# A helical minibinder against DNA polymerase III subunit chi

A tryptophan on a surface helix marks the binding site on this target, the chi subunit of DNA polymerase III from Sphingomonadales. Near its broad ring lie a phenylalanine, several aspartates and a stretch of chain rich in histidines. The binder has 63 residues and faces this surface with two helices.

Target sequence: MRVGFYLSATQPVERVLPQVARAAVRAGQRMLVVGDTPLLARLDQALWDSAPDAFLAHGDAAHPHAARQPILLSAECRAPNGAQLLALADGQWRDDALAFERALLFFDEGGRDASRALWRDLKRREGVMLEFHEHDGTRWNSRS

Starting binder sequence: SEEMHYYELGGLDMQYFLGQLEAKLAALEKAKGKDSPESKKLKAYTDSMRKRYKNFKKKYLGQ

This is the structural model for those sequences.
Amino acid sequence: MRVGFYLSATQPVERVLPQVARAAVRAGQRMLVVGDTPLLARLDQALWDSAPDAFLAHGDAAHPHAARQPILLSAECRAPNGAQLLALADGQWRDDALAFERALLFFDEGGRDASRALWRDLKRREGVMLEFHEHDGTRWNSRS
Amino acid sequence: SEEMHYYELGGLDMQYFLGQLEAKLAALEKAKGKDSPESKKLKAYTDSMRKRYKNFKKKYLGQ
Repeated sequence: MRVGFYLSATQPVERVLPQVARAAVRAGQRMLVVGDTPLLARLDQALWDSAPDAFLAHGDAAHPHAARQPILLSAECRAPNGAQLLALADGQWRDDALAFERALLFFDEGGRDASRALWRDLKRREGVMLEFHEHDGTRWNSRS
Repeated sequence: SEEMHYYELGGLDMQYFLGQLEAKLAALEKAKGKDSPESKKLKAYTDSMRKRYKNFKKKYLGQ
């Protein structure tokens, strides 16, 4: 499996995650986005705002039709839509992420030390490939 | 078609999101008054989202 470390730097995650969600949908991938309730509310609004003349179809994992949504917002690491792409939007690692083909850990400057510790821990695990990305204020750049 | 199901799913989530905005606006107006800067800002956003939902239904859902 692959784990991408996504440093949002000075941007709040809801400003920079919709770019990744859009790319996933365009590639025909389904996505699960995990965070606490206040963060999920900001992400819901940000997904609507990211495409003002169109939209990115998304929904709450607890709502009807969750199994058909390309993007789910949830407090739990369970993907009723069958997503194999997981976004951990709150910088908090969850071991259930290892059930996905790819996990994206979004963190800000305040989360650097915790993310470095996690990187070292994950690097020791067989079958885990690590990537590093940094947002420059406009787009995501690979720093691996 | 797969495209119609996609837009139908988008419409359902727009409806849920707009319902949440309307509830949040009602609570904020009760707490701080309709003339507070916070209430005016949220009302403007909610009004724009109502218009966007109306236009979305016409354009993609045949309503």

The tryptophan is target W48, and binder residues D13, M14, F17, M49 and R52 all touch it at the start. Binder Y6, Y7 and F56 gather around the phenylalanine, target F55.

Nothing here is measured in a lab: the structures and the effect of each substitution are computed predictions. Each round alters the best design so far, called the template, and is compared with it.

## The aromatic patch and its margins

Round 1 makes K59T near the end of the binder's second helix, where the lysine has no lasting contact with the target. The substitution is predicted to weaken binding greatly, and the variant cannot be placed on the target with confidence. Contacts do not explain this. One possibility is that threonine, which branches close to the backbone, makes the helix less stable.

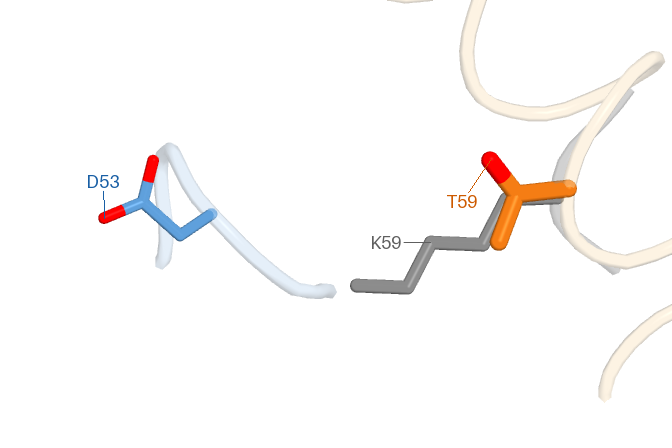
K59T near target D53, overlaid on the template's pose, with the old side chain in gray, the new one in orange and the target residue in blue. Each close-up shows one of several predicted models, with close polar atoms joined by dashes; a bond that most other predictions lack is treated as absent in the text.

Round 2 tries F17A in the first helix. The phenylalanine lies against target D44, Q45 and W48. This variant comes out far behind in the prediction, with no reliable bound arrangement. Alanine's methyl group cannot cover the area that a ring does, so the likely cause is lost packing against the target helix.

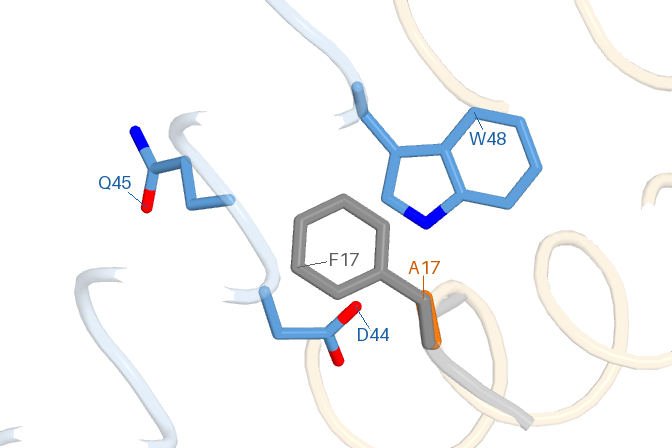
F17A laid onto the template's pose beside target D44, Q45 and W48.

In round 3, L9K replaces a first-helix leucine that rests on target R68 and Q69. The calculation strongly disfavors it and leaves the binder's position uncertain. Leucine can lie along the hydrocarbon portions of these polar side chains, whereas lysine probably fits less closely and brings a positive charge toward the arginine's own.

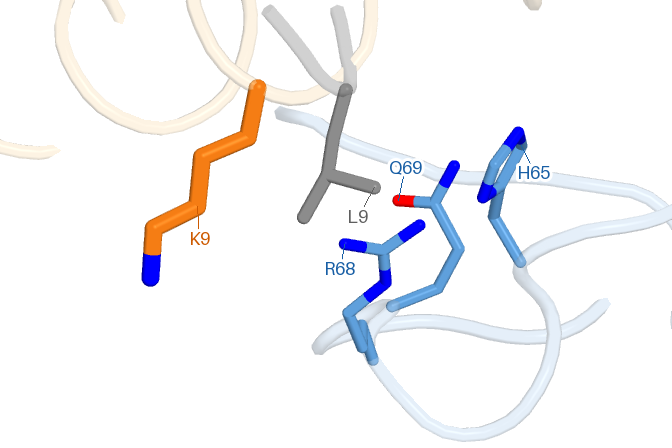
L9K in the template's pose, with target H65, R68 and Q69.

Round 4 pairs R52D with K59R in the second helix. Binder R52 hydrogen-bonds to the backbone of target W48, A51 and A54 and leans on W48 and P52, while binder K59 has no consistent partner. Predicted binding is much weaker, and no trustworthy complex emerges. Aspartate cannot donate hydrogen bonds to backbone carbonyls as arginine does, which makes R52D a plausible cause, but this round cannot separate the two substitutions.

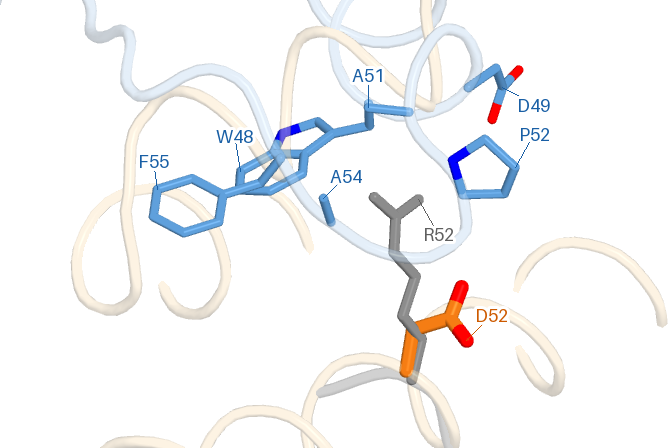
R52D superimposed on the template's pose among target W48, D49, A51, P52, A54 and F55.

Round 5 adds a single hydroxyl through F56Y, at a second-helix ring that sits against target F55. The variant falls far behind the template in the prediction and has no convincing placement. The hydroxyl may crowd the contact or lose water without finding a hydrogen-bond partner, though neither idea can be checked against a dependable structure.

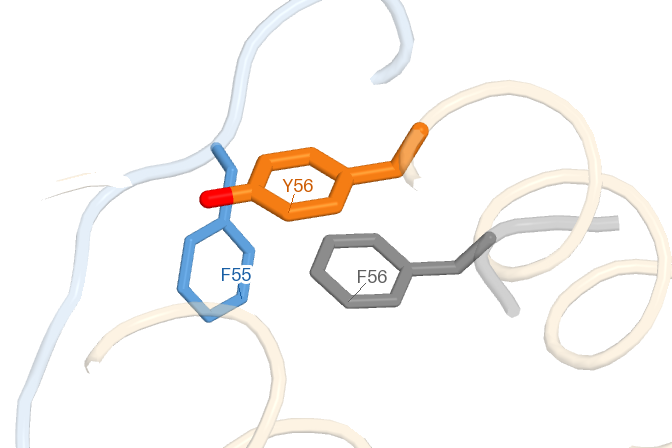
F56Y next to target F55.

## The tryptophan and its acidic neighbors

Round 6, still working from the starting design, makes Q20K in the first helix. The glutamine only grazes target D44. This substitution is predicted to strengthen binding. The new lysine forms a salt bridge with D44, and the gain likely comes from turning a marginal neutral contact into a pairing of opposite charges. Q20K joins the template.

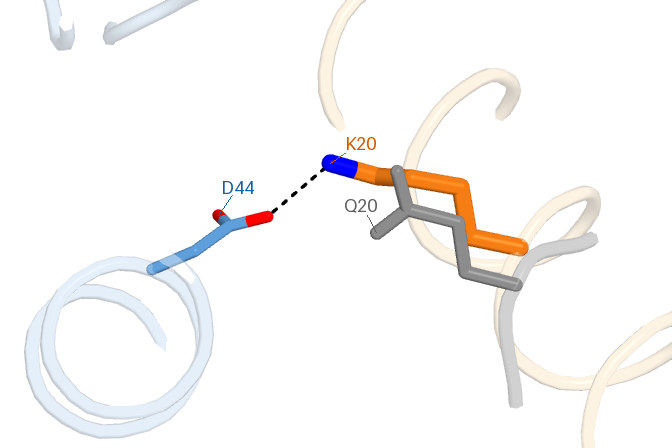
Q20K beside target D44.

Round 7 combines Y7I in the first helix with M49F in the second. Binder Y7 lies against target F55, and binder M49 against target W48. The pair is favored by the calculation. F49 keeps the contact with W48, while I7 just brushes F55. Elsewhere, binder E2 and E3 now reach target V25 and F55 respectively, and binder Y6 loses its hydrogen bond to the backbone of target A57. A rigid aromatic ring may suit the tryptophan better than flexible methionine does, but neither substitution can be credited alone. Both are carried forward.

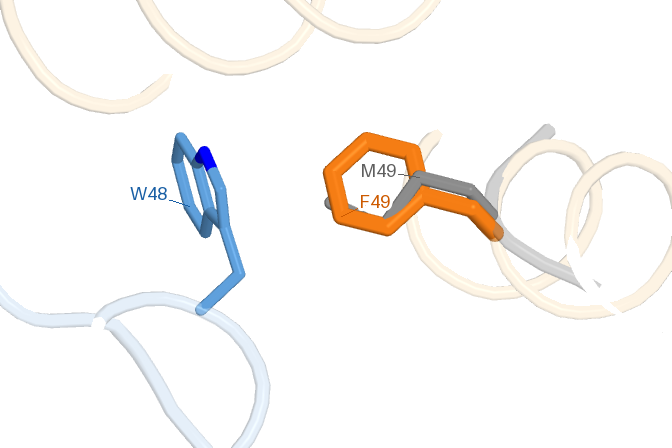
M49F alongside target W48.

In round 8, R52W puts a tryptophan in place of the binder arginine that hydrogen-bonds to the backbone of target W48, A51 and A54. Binding is predicted to weaken sharply, and the binder finds no well-defined position. Tryptophan offers ample surface, but it is rigid, uncharged and has only one side-chain donor, so it probably cannot reproduce the arginine's polar contacts.

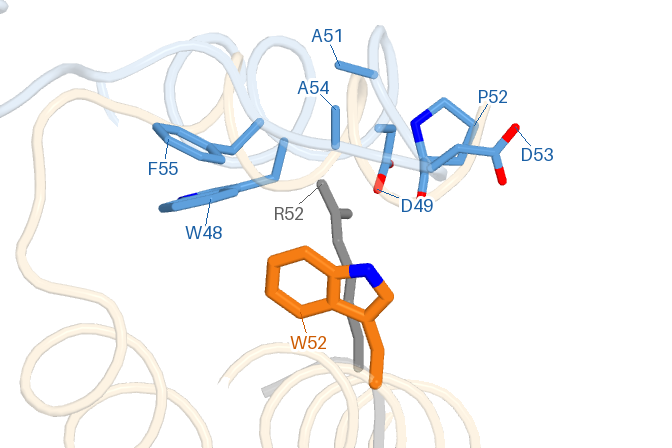
R52W set on the template's pose, with target W48, D49, A51, P52, D53, A54 and F55.

Round 9 tests Y45N in the second helix. The tyrosine lies across target Q45 and D49 and hydrogen-bonds to the latter. The calculation puts this variant far behind and yields no credible bound structure. Asparagine can also form hydrogen bonds, but it is presumably too short to reach D49, and it has no ring to lay on the target helix.

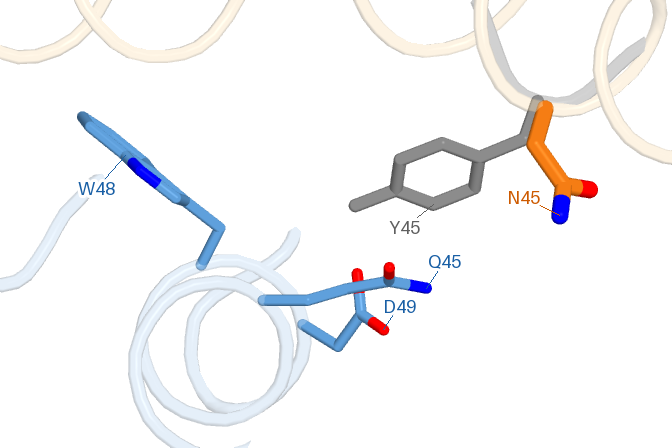
Y45N overlaid on the template's pose near target Q45, W48 and D49.

Round 10 makes G10V in the first helix, where glycine has only slight contact with target W48 and F55. The substitution is strongly favored by the calculation. Valine nestles against target W48, F55 and A57, apparently filling a hydrophobic gap between the two rings. Around it, binder Y6 regains hydrogen bonds to the backbone of target F55 and A57, and binder M4 meets target R68. Binder E2, E3 and Y6 give up their contacts with target V25, F55 and P70 respectively. Burying nonpolar surface at the center of the site seems to outweigh these peripheral losses, and G10V enters the template.

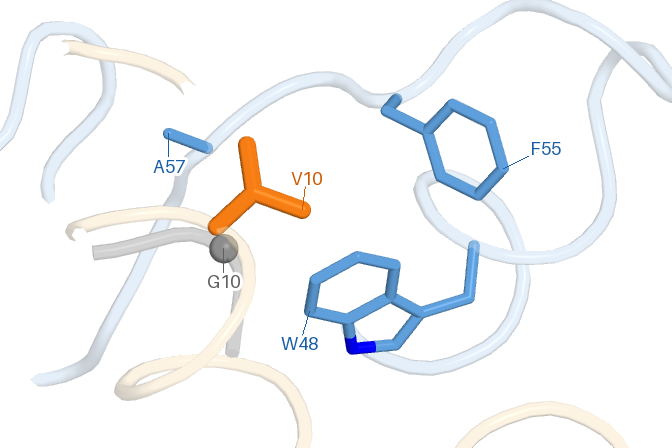
G10V among target W48, F55 and A57.

## The flanks of the aromatic patch

Round 11 shrinks a residue on each helix with L9V and F56L. In the current template, L9 touches target A57, R68 and Q69, and F56 touches target F55. Together the substitutions are predicted to weaken binding greatly. L56 still meets F55, but V9 reaches only R68. Binder M4 also leaves R68, and binder D13 loses its packing against target H58 and its hydrogen bond to target H63. The smaller side chains may seat the binder less snugly, although the share due to each is unknown.

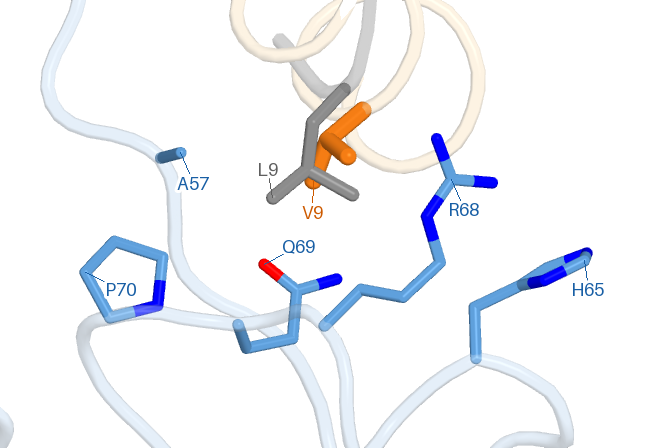
L9V with target A57, H65, R68, Q69 and P70.

Round 12 makes L12N at a first-helix leucine that skims target H63 and H65. The variant trails by a wide margin in the prediction. N12 makes only a glancing contact with target R68, while binder M4 and D13 no longer pack against target R68 and H58 respectively. These modest shifts do not clearly account for so large an effect. Asparagine is a poorer helix former than leucine, and the leucine may also shelter the edge of the interface.

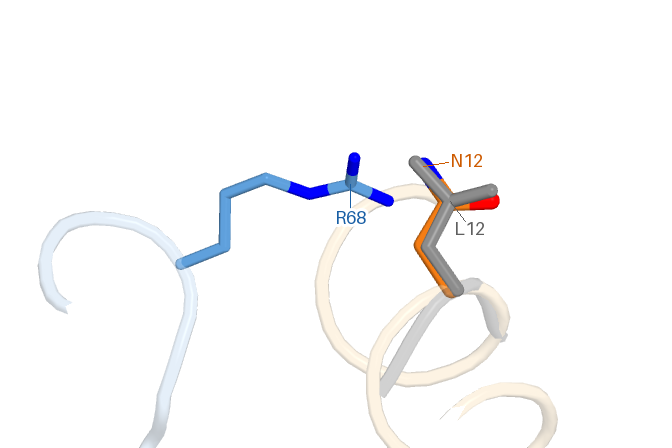
L12N near target R68, with the old binder laid onto the new pose.

Round 13 tries R52Y. In this template, the binder arginine hydrogen-bonds to the backbone of target W48 and forms a salt bridge with target D49. Tyrosine is heavily disfavored by the calculation, and the way the variant would dock is unresolved. As with tryptophan, the likely difficulty is that a neutral ring cannot supply arginine's charge and flexible reach.

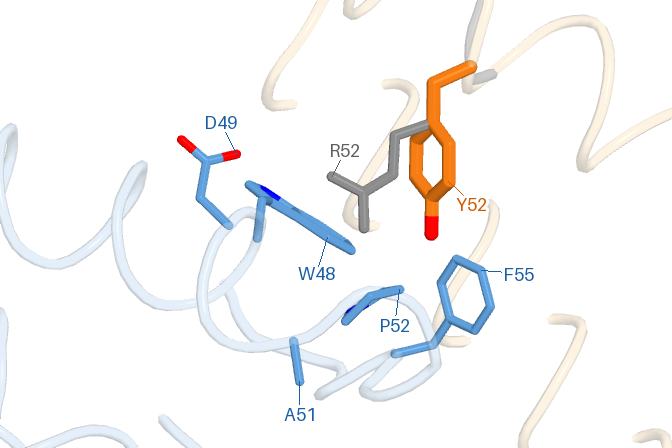
R52Y placed in the template's pose, with target W48, D49, A51, P52 and F55.

Round 14 makes R52M, replacing the same arginine and its links to target W48 and D49 with a long, flexible, neutral side chain. It comes out far behind in the prediction. Here a bound structure is available: M52 lies against target F55, both polar links are gone, and binder M4 loses target R68. Length and flexibility appear insufficient. The reading that fits aspartate, tryptophan, tyrosine and methionine alike is that this position needs a positively charged hydrogen-bond donor.

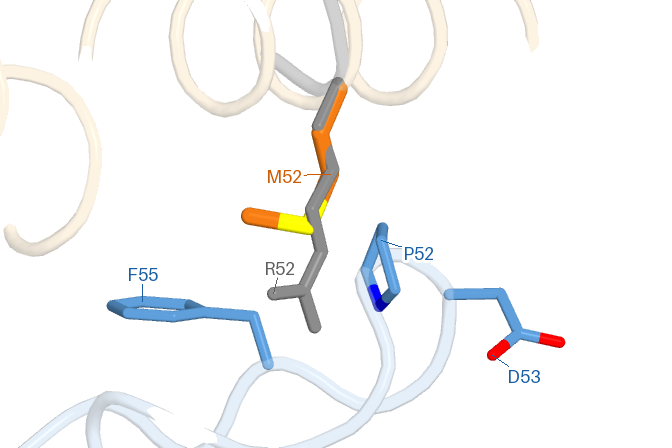
R52M beside target P52, D53 and F55, with the old binder superimposed on the new pose.

## The histidine and arginine edge

Round 15 makes E3D in the binder's N-terminal loop, where the glutamate has no persistent contact in this template. Predicted binding is essentially unchanged. Aspartate finds no regular partner either, so shortening a free side chain while keeping its charge probably alters little. The template keeps E3.

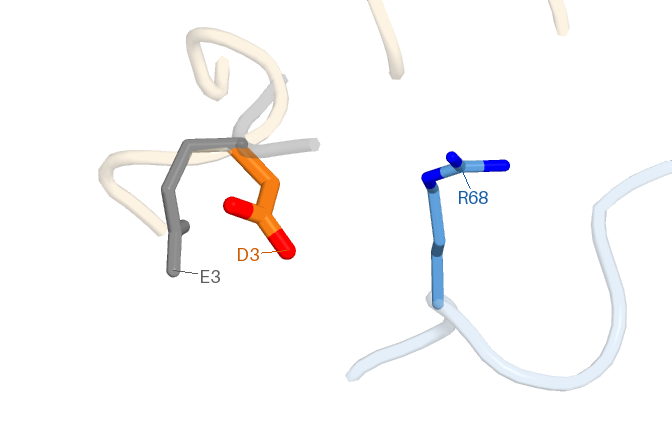
E3D shown with target R68.

In round 16, D13N removes a charge from the first helix. The aspartate sits against target W48 and H58 and hydrogen-bonds to the H58 backbone and to target H63 and Q69. The calculation puts the variant about level with the template. N13 retains those hydrogen bonds and the W48 contact, which suggests that polar geometry matters more here than charge. Its packing against H58 lapses, as do the contacts of binder M4 with target R68 and binder L9 with target A57, at no evident net cost. D13 stays in the template.

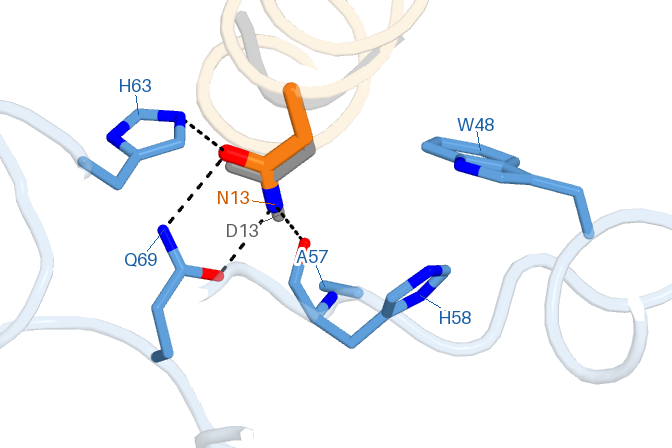
D13N among target W48, A57, H58, H63 and Q69.

Round 17 joins M4Q in the N-terminal loop with L12A in the first helix. Binder M4 rests on target R68, and binder L12 lightly touches target H63 and H65. The pair is predicted to weaken binding severely, leaving no dependable placement, and the effect cannot be assigned to either substitution. Alanine forms helices well, so if position 12 is responsible, loss of the leucine's nonpolar bulk would explain both this result and L12N better than helix preference would.

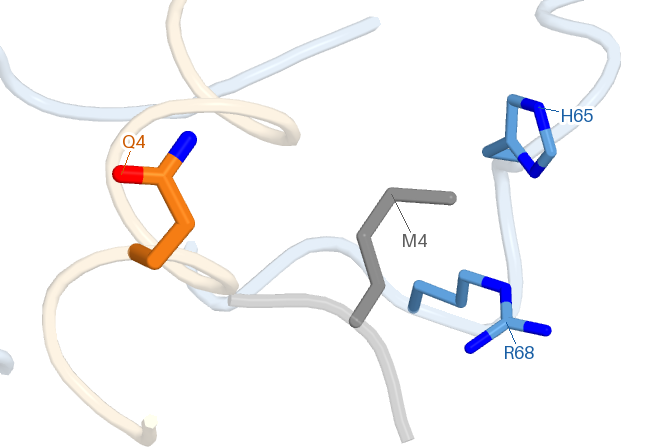
M4Q laid onto the template's pose near target H65 and R68.

## What this target wants from a binder

The best design in the series is the template from round 10, carrying Y7I, G10V, Q20K and M49F. It comes out far ahead of the start in the prediction, and its interface is modelled with confidence.

Final binder sequence: SEEMHYIELVGLDMQYFLGKLEAKLAALEKAKGKDSPESKKLKAYTDSFRKRYKNFKKKYLGQ

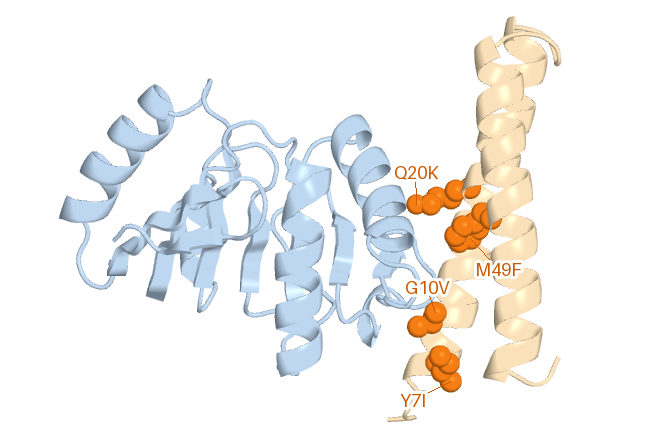
The whole final complex, with the target in pale blue, the binder in pale orange and the side chains that differ from the start as orange spheres.

The predictions favor close nonpolar packing around target W48 and F55. Binder V10 touches both rings, and placing this compact hydrophobic residue where glycine stood gives the largest predicted gain. Binder M14, F17 and F49 surround W48, while binder F56 and Y60 cover F55. Phenylalanine is preferred to alanine at binder position 17 and to tyrosine at position 56.

Around that core, the calculation favors long side chains that complement the target's aspartates. Binder K20 forms salt bridges with target D44 and D60, binder Y45 hydrogen-bonds to target D49, and binder R52 engages both D49 and the W48 backbone. Binder Y6 and Y16 add hydrogen bonds to target loops, although neither is varied. Binder position 13 accepts either aspartate or asparagine as a short hydrogen-bonding residue, and leucine is the preferred residue among those tried at positions 9 and 12.

The predictions argue against replacing binder R52 with a neutral or acidic residue, shrinking binder F17 or Y45, or putting lysine at position 9 beside target R68. They also advise against treating a residue as free to change simply because it makes little contact: E3D is tolerated, but K59T and L12N both carry large predicted costs.